# Side-chain replacements in a minibinder against mosquito Migration and invasion enhancer 1

The starting design is a helical minibinder of 92 residues, modelled with its first, second and fourth helices against Migration and invasion enhancer 1 from Culicidae.

Target sequence: MENIVKNENINVTPQTRVEIEYCNICNSKPQCLELATIIRERIPDAEVVCRSGRRGSFEVQINDTLVHSKLSSLAFPDYEQVVENVRNAKEGRPVQTVAQQPITECVVQ

Starting binder sequence: GMSINEFKRKVKIVARRYAGNPINWGMMTIGLAEEVPAKYNKEMLEAMIKLLAKESGNPKAANEALEHFRTEFFDEHPELKPLFDKFYKEAQ

Predicted structure:
């Protein structure tokens, strides 16, 4: 009986992990810390890590899924959309990623 | 890897969005440049310099962004500096 319940715990991530790569030379650490604060306030059990990385970057991963890329979108993320993606991941719903935008629609035009 | 045509398109957008922030402009251009396969490094550098020199409505900011690019890119890519300097000189 207890083993069946433990299987459900194995299938549910006990903590949602958010990793934000930012450009230190760009002075984007404050933006990363601000977003991290907002995520932690709205989703207190989320683990948020700010990590210095590539030049020009501001790349948000949720449980190793890329949900925003400044290098791809050429813009900082909408903070509310990031929070919604973190909430979706916590609740087992799909996250919205930059890679899900249909490139073929741009080509077809 | 990023195609050269996609690189050109993105560099134009970065130039417009970050004209007021030459550090971000230069650093994003490095980030985009590093997504281009190394076999296209010549085409990438030539295109980048021409686009920044030509597409900017603020030549002073564009030159500042290119100097940030030059300072930071060649720490990791020293072999490409002579090619950059050649294209930069030709664009002046």
């Amino acid at each position: 009986m207890e083993n069946i319940v433990k299987n459900e715990n194995i299938n549910v991530t006990p903590q949602t992990r958010v990793e934000i790569e930012y450009c230190n030379i760009c002075n984007s650490k404050p933006q990363c810390l601000e977003l991290a604060t907002i995520i932690r306030e709205r989703i207190p059990d989320a683990e948020v890590v700010c990590r210095s990385g590539r030049r020009g970057s501001f790349e948000v991963q949720i449980n190793d899924t890329l949900v925003h890329s400044k290098l791809s979108s050429l813009a900082f993320p909408d903070y509310e959309q990031v929070v919604e993606n973190v909430r979706n991941a916590k609740e087992g719903r799909p996250v919205q990623t930059v890679a899900q935008q249909p490139i073929t629609e741009c080509v077809v035009q | 890897g990023m195609s050269i045509n996609e690189f050109k398109r993105k560099v134009k957008i970065v130039a417009r969005r970050y004209a007021g922030n030459p550090i971000n402009w230069g650093m994003m251009t490095i980030g985009l440049a590093e997504e281009v396969p190394a076999k296209y490094n010549k085409e990438m550098l030539e295109a980048m310099i021409k686009l920044l020199a030509k597409e900017s409505g603020n030549p002073k900011a564009a030159n500042e962004a290119l100097e940030h690019f030059r300072t930071e890119f060649f720490d990791e890519h020293p072999e490409l500096k002579p090619l950059f300097d050649k294209f930069y000189k030709e664009a002046q």

Binder helix 1 gathers around target L74, with K10, I13 and V14 against the leucine and R17 and Y18 hydrogen bonding to its backbone. Helix 2 lays M27 across target C23, I25, C26 and R55, and M28 against target G56, K70 and L74. The binder's acidic residues meet two target arginines: E35 pairs with R54, while E72 and E76 on helix 4 pair with R55.

All structures and outcomes here are computed predictions, and none has been checked by experiment.

## 1. K10H/E35V

This pair is predicted to be very harmful. In the starting design, binder K10 rests against target L74 and binder E35 forms a salt bridge with target R54. Histidine lacks lysine's long, flexible stem, and valine cannot pair with a charge. The variant has no reliable pose, and either replacement could be responsible.

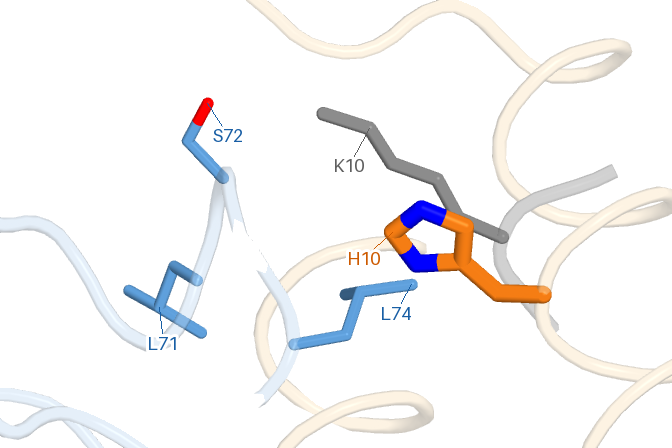
K10H laid onto the earlier pose near target L71, S72 and L74, with the old side chain in gray, the new one in orange and target residues in blue. Dashes in these pictures mark polar contacts in a single prediction; the text goes by what most predictions agree on, which may be fewer bonds.

## 2. R17K/M28Q

The prediction for R17K/M28Q is strongly harmful, with no dependable placement on the target. Binder R17 normally hydrogen bonds to the backbone of target S73 and L74, which lysine's single amino group may struggle to reproduce. Glutamine also puts a polar amide where binder M28 meets target G56, K70 and L74. The two effects cannot be separated here.

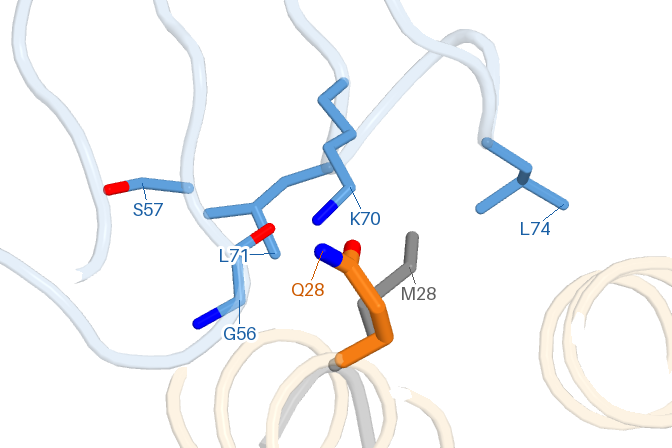
M28Q overlaid on the earlier pose, beside target G56, K70 and L74.

## 3. M27Q

On its own, M27Q is predicted to be severely harmful. The binder's methionine covers target C23, I25 and C26 and also touches R55, whereas the variant finds no convincing pose. Glutamine has a similar length, so the likely problem is polarity: its amide would give up water to sit on a largely nonpolar patch.

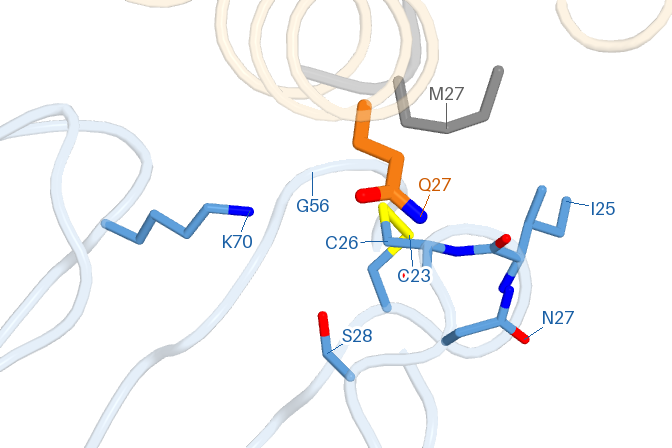
M27Q placed on the earlier pose, with target C23, I25 and C26 nearby.

## 4. M27Q/M28F

Replacing both methionines also comes out as very harmful. Phenylalanine keeps binder position 28 hydrophobic, but offers target G56, K70 and L74 a rigid ring instead of a flexible chain. No trustworthy pose results. Since M27Q is already damaging alone, this says little about M28F beyond its failure to compensate.

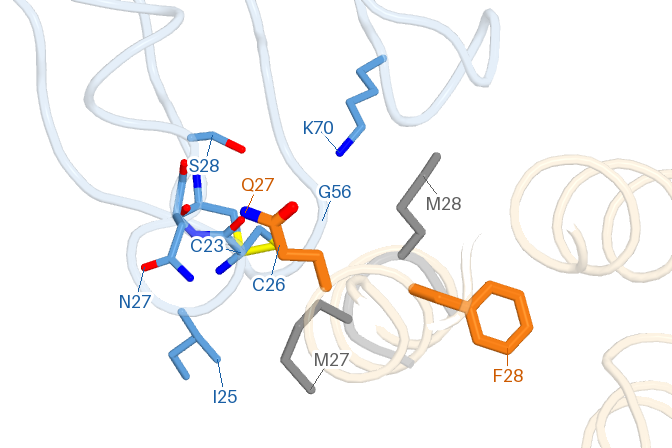
M27Q/M28F on the earlier pose, among target C23, I25, C26, G56 and K70.

## 5. I23W/I30D

A large harmful effect is predicted for I23W/I30D. Binder I23 originally touches target I25, and binder I30 lies against target R55. Tryptophan may crowd the first site, while aspartate removes hydrophobic surface from the second. The variant's placement is too uncertain to confirm either explanation.

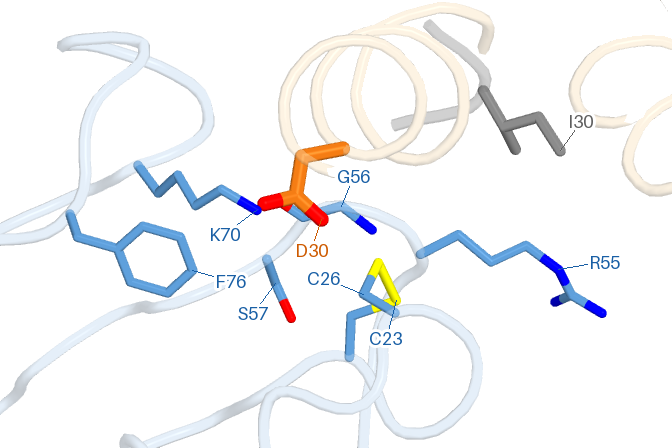
I30D superimposed on the earlier pose, with target residues including C23, R55 and G56.

## 6. D75K/E76D

These helix 4 replacements are predicted to be helpful. Binder position 76 keeps its salt bridge to target R55 with the shorter acid, and binder E34 gains one to the same arginine. Position 75 has no consistent target contact as either aspartate or lysine.

A better arrangement of charges around target R55 is a plausible reason, although neither replacement can take the credit alone. Both are carried forward in the best design so far.

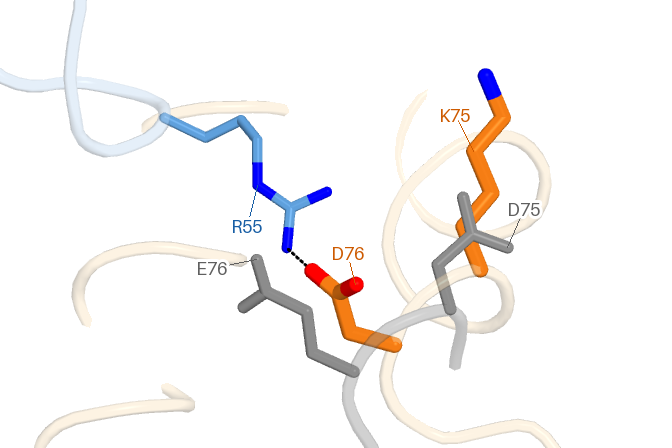
D75K/E76D shown with target R55.

## 7. R17M/I30T

Against the best design so far, R17M/I30T is predicted to be highly harmful. Binder T30 still lies against target R55, as isoleucine does. Binder M17, however, only grazes target L74 and A75, and the arginine's hydrogen bonds to the S73 and L74 backbone are gone. Methionine's side chain has no donor to replace them, making R17M the likelier cause, though I30T may contribute.

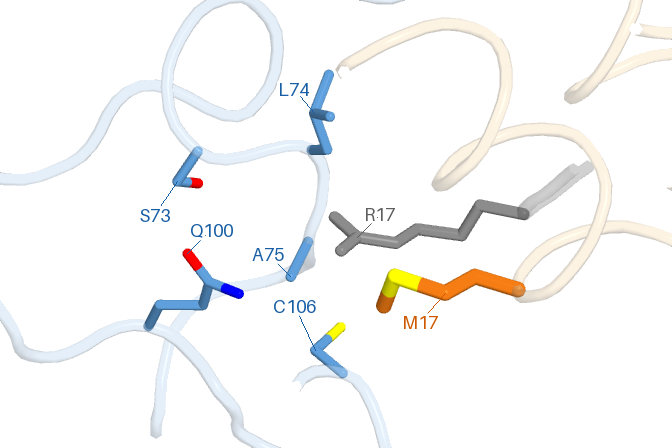
R17M next to target S73, L74 and A75.

## 8. W25A

Trimming binder W25 to alanine is helpful in the prediction. Neither side chain contacts the target consistently, and the only contact change is that binder Y18 stops touching target K70, so the contacts do not explain the gain. Alanine's preference for helices might support helix 2, but that is conjecture. W25A joins D75K/E76D in the best design so far.

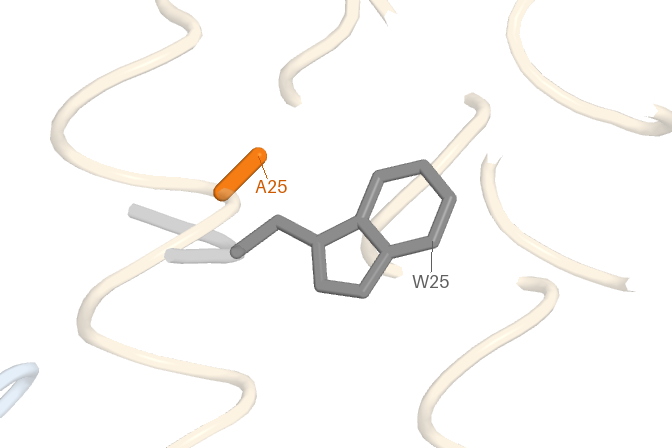
W25A on the binder, with no target residue close enough to draw.

## 9. M28E

M28E is predicted to be very harmful. The glutamate still touches target K70 and L74 and even forms a salt bridge with K70, but loses target G56. Elsewhere, binder I23 shifts from target I25 to C26, while binder R17 and E72 gain packing against target L74 and R55, respectively.

The new contacts are no guarantee of a better interface. Tucking a carboxylate into a site suited to methionine probably costs more in lost hydration than the salt bridge returns.

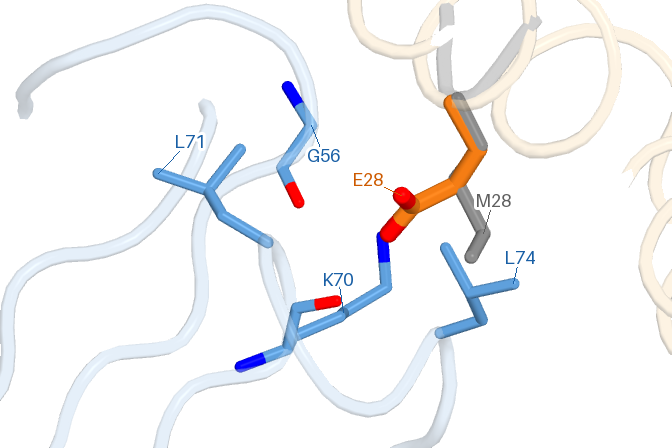
M28E near target G56, K70, L71 and L74, with the old binder laid onto the new pose.

## 10. D76Y

Tyrosine at binder position 76 is predicted to be harmless, leaving the ranking about the same. The salt bridge to target R55 becomes a hydrogen bond. This suggests that a neutral polar partner suffices here, perhaps because binder E72 also offers that arginine a negative charge. The best design so far keeps D76.

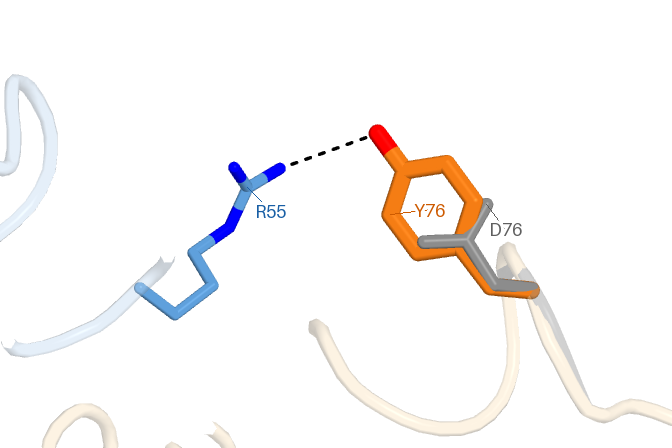
D76Y beside target R55, with the old binder overlaid on the new pose.

## 11. I13Q

I13Q likewise looks harmless, with no clear predicted change. Binder Q13 lies against target L74 just as isoleucine does, possibly using its methylene groups while the amide stays solvated. Glutamine is thus tolerated here, unlike at binder position 27, but the replacement is not kept.

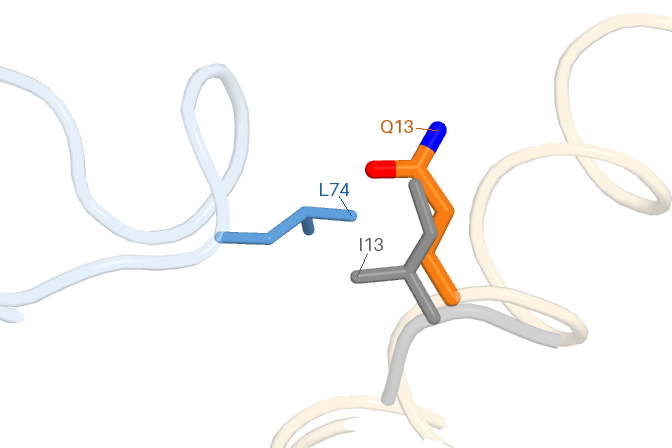
I13Q alongside target L74.

## 12. M27D/E72A

This combination is predicted to be severely harmful. Aspartate puts a short, charged group where binder M27 covers target C23, I25 and C26. Alanine removes the side chain with which binder E72 forms a salt bridge to target R55, and probably its contact with target I25. No reliable pose emerges. Given M27Q, losing the methionine could be enough, so the cost of E72A remains unknown.

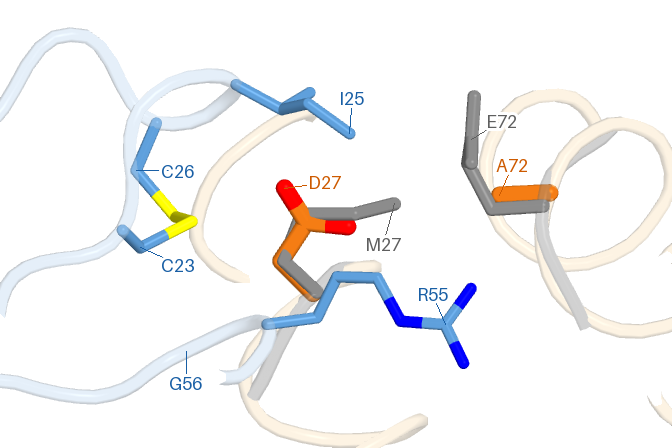
M27D/E72A set onto the earlier pose, near target C23, I25, C26 and R55.

## 13. M28D

Aspartate at binder position 28 has a strongly harmful predicted effect, and the binder can no longer be placed with confidence. It carries glutamate's charge with less reach toward target G56, K70 and L74. Together, the two acids suggest that this site prefers a long, nonpolar side chain despite the neighbouring lysine.

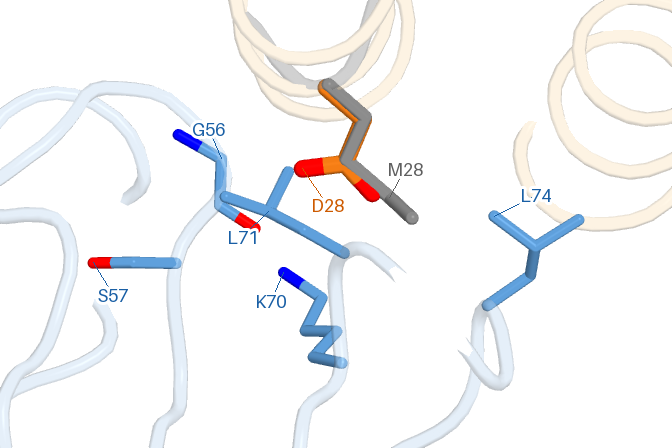
M28D on the earlier pose, surrounded by target G56, S57, K70, L71 and L74.

## 14. I23L/M48A

I23L/M48A is predicted to be helpful. Leucine moves the contact of binder position 23 from target I25 to C26, and binder L32 gains a contact with target L71. Position 48, on binder helix 3, has no persistent target contact before or after.

Leucine's different branching may fit better, or alanine may change how the helices settle together. Both replacements enter the best design so far, with their contributions unresolved.

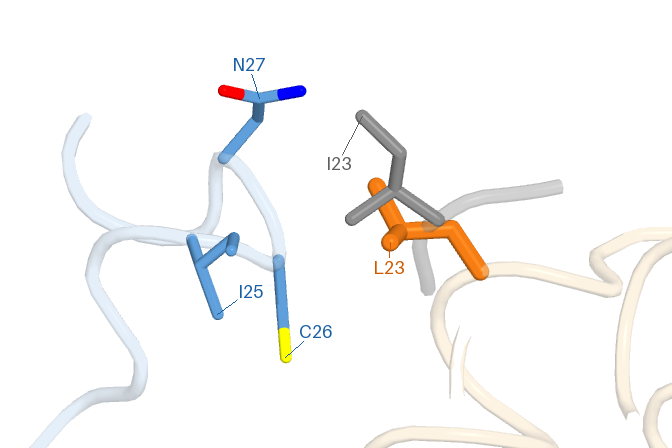
I23L beside target I25, C26 and N27.

## 15. I30D

Taken alone, I30D is predicted to be very harmful and leaves no credible pose. An acid near target R55 might seem attractive, but binder I30 packs against that residue, and arginine has a hydrocarbon stem as well as a charged tip. Aspartate probably serves that packing role poorly. It could also account for variant 5, leaving I23W unjudged.

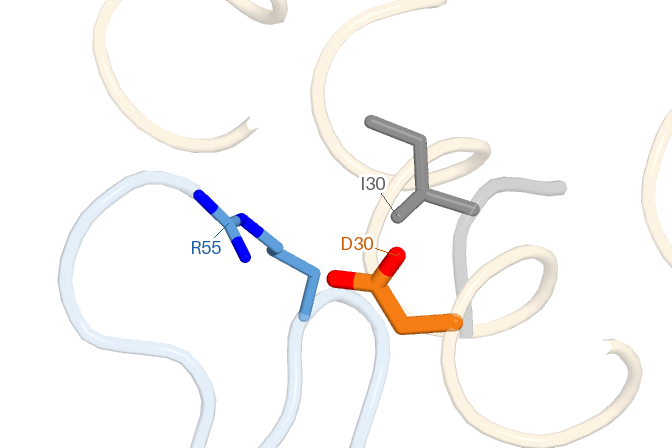
I30D laid onto the earlier pose next to target R55.

## 16. E6R

This charge reversal is predicted to be harmless, with about the same ranking. Binder position 6 on helix 1 makes no sustained target contact with either side chain, which probably explains the indifference. E6 stays.

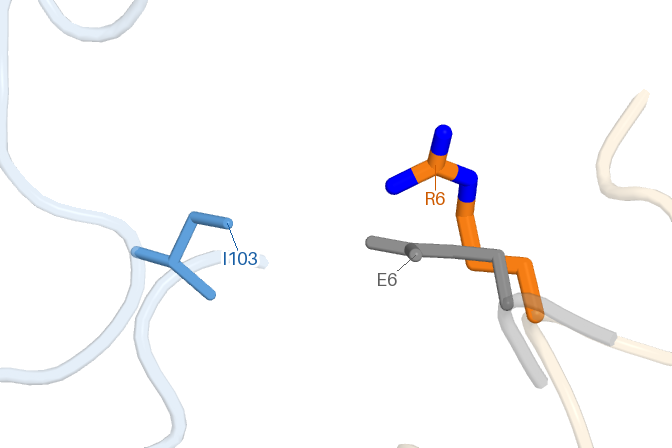
E6R shown with target I103.

## 17. L23Y/M27Q

The computed effect of L23Y/M27Q is very harmful. Binder Y23 only brushes target I25, whereas leucine rests on C26. Binder Q27 still touches target I25 and C26 and hydrogen bonds to R55, but loses C23.

Binder L32 also loses target L71, and binder D76 loses its salt bridge to R55. New packing by binder R17 on target L74 and Y18 on target K70 does not compensate. The result agrees with M27Q alone, though tyrosine may add to the damage.

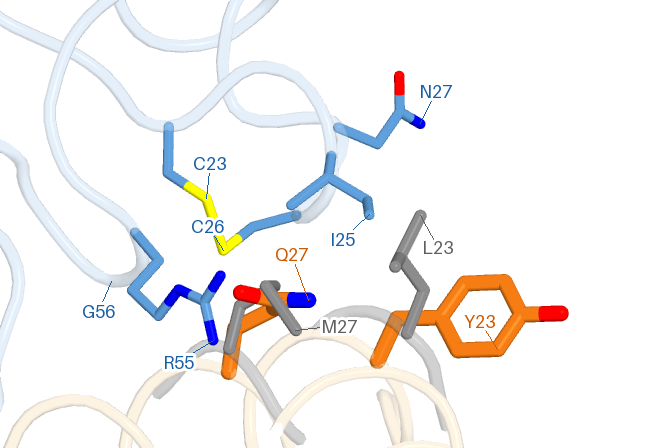
L23Y/M27Q with target C23, I25, C26 and R55.

## 18. K10Y/V14W

These aromatic replacements are predicted to be highly harmful. In the best design so far, binder K10 and V14 both touch target L74, and K10 also hydrogen bonds to the backbone of target L71. Larger rings may overcrowd the space around L74 or disrupt that bond, but the variant gives no dependable pose to inspect.

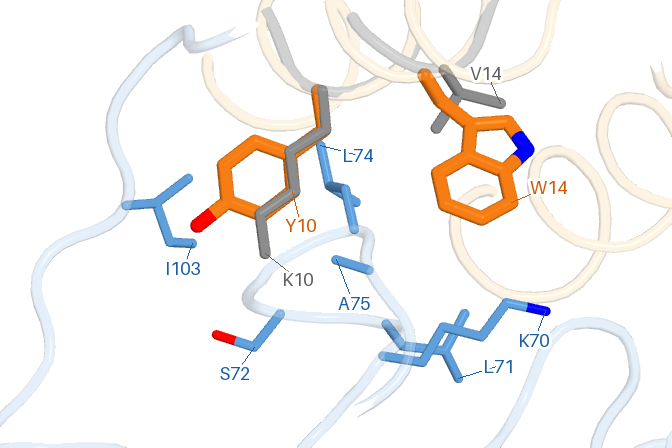
K10Y/V14W overlaid on the earlier pose, near target L71, S72, L74 and A75.

## The resulting design and what the target favors

The best design overall is variant 14, which carries I23L/W25A/M48A/D75K/E76D. It ranks far above the start and has a confidently predicted interface.

Final binder sequence: GMSINEFKRKVKIVARRYAGNPLNAGMMTIGLAEEVPAKYNKEMLEAAIKLLAKESGNPKAANEALEHFRTEFFKDHPELKPLFDKFYKEAQ

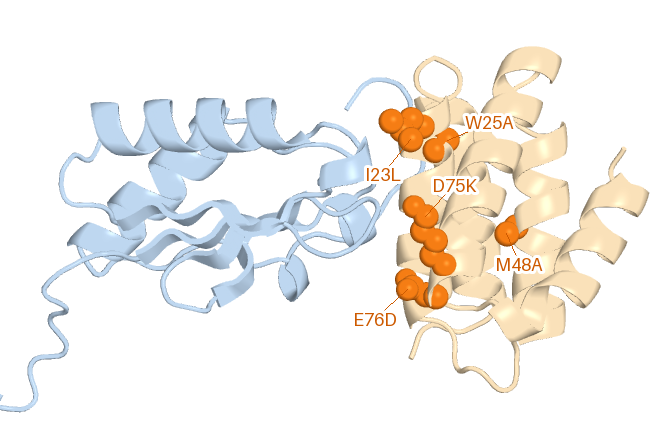
The whole final complex, with the target in pale blue, the binder in pale orange and side chains that differ from the start as orange spheres.

The predictions favor a hydrophobic centre on binder helix 2: M27 over target C23, I25 and C26, M28 against target G56, K70 and L74, and I30 along target R55. Single replacements argue against glutamine at 27 and acids at 28 or 30, even with a positive target residue nearby. Leucine at 23 is favored together with alanine at 48, and alanine is preferred to tryptophan at 25.

Around target L74, the favored arrangement keeps binder K10 and V14 for packing, with R17 and Y18 bonding to the target backbone. Paired replacements caution against bulky rings at 10 and 14 and against losing R17, while position 13 accepts glutamine.

Target R54 and R55 are met by binder E35, E72 and D76, the last favored alongside K75 and replaceable by a hydrogen-bonding tyrosine. Overall, the predictions favor keeping polar partners at these positions and keeping added charge out of the methionine-rich centre.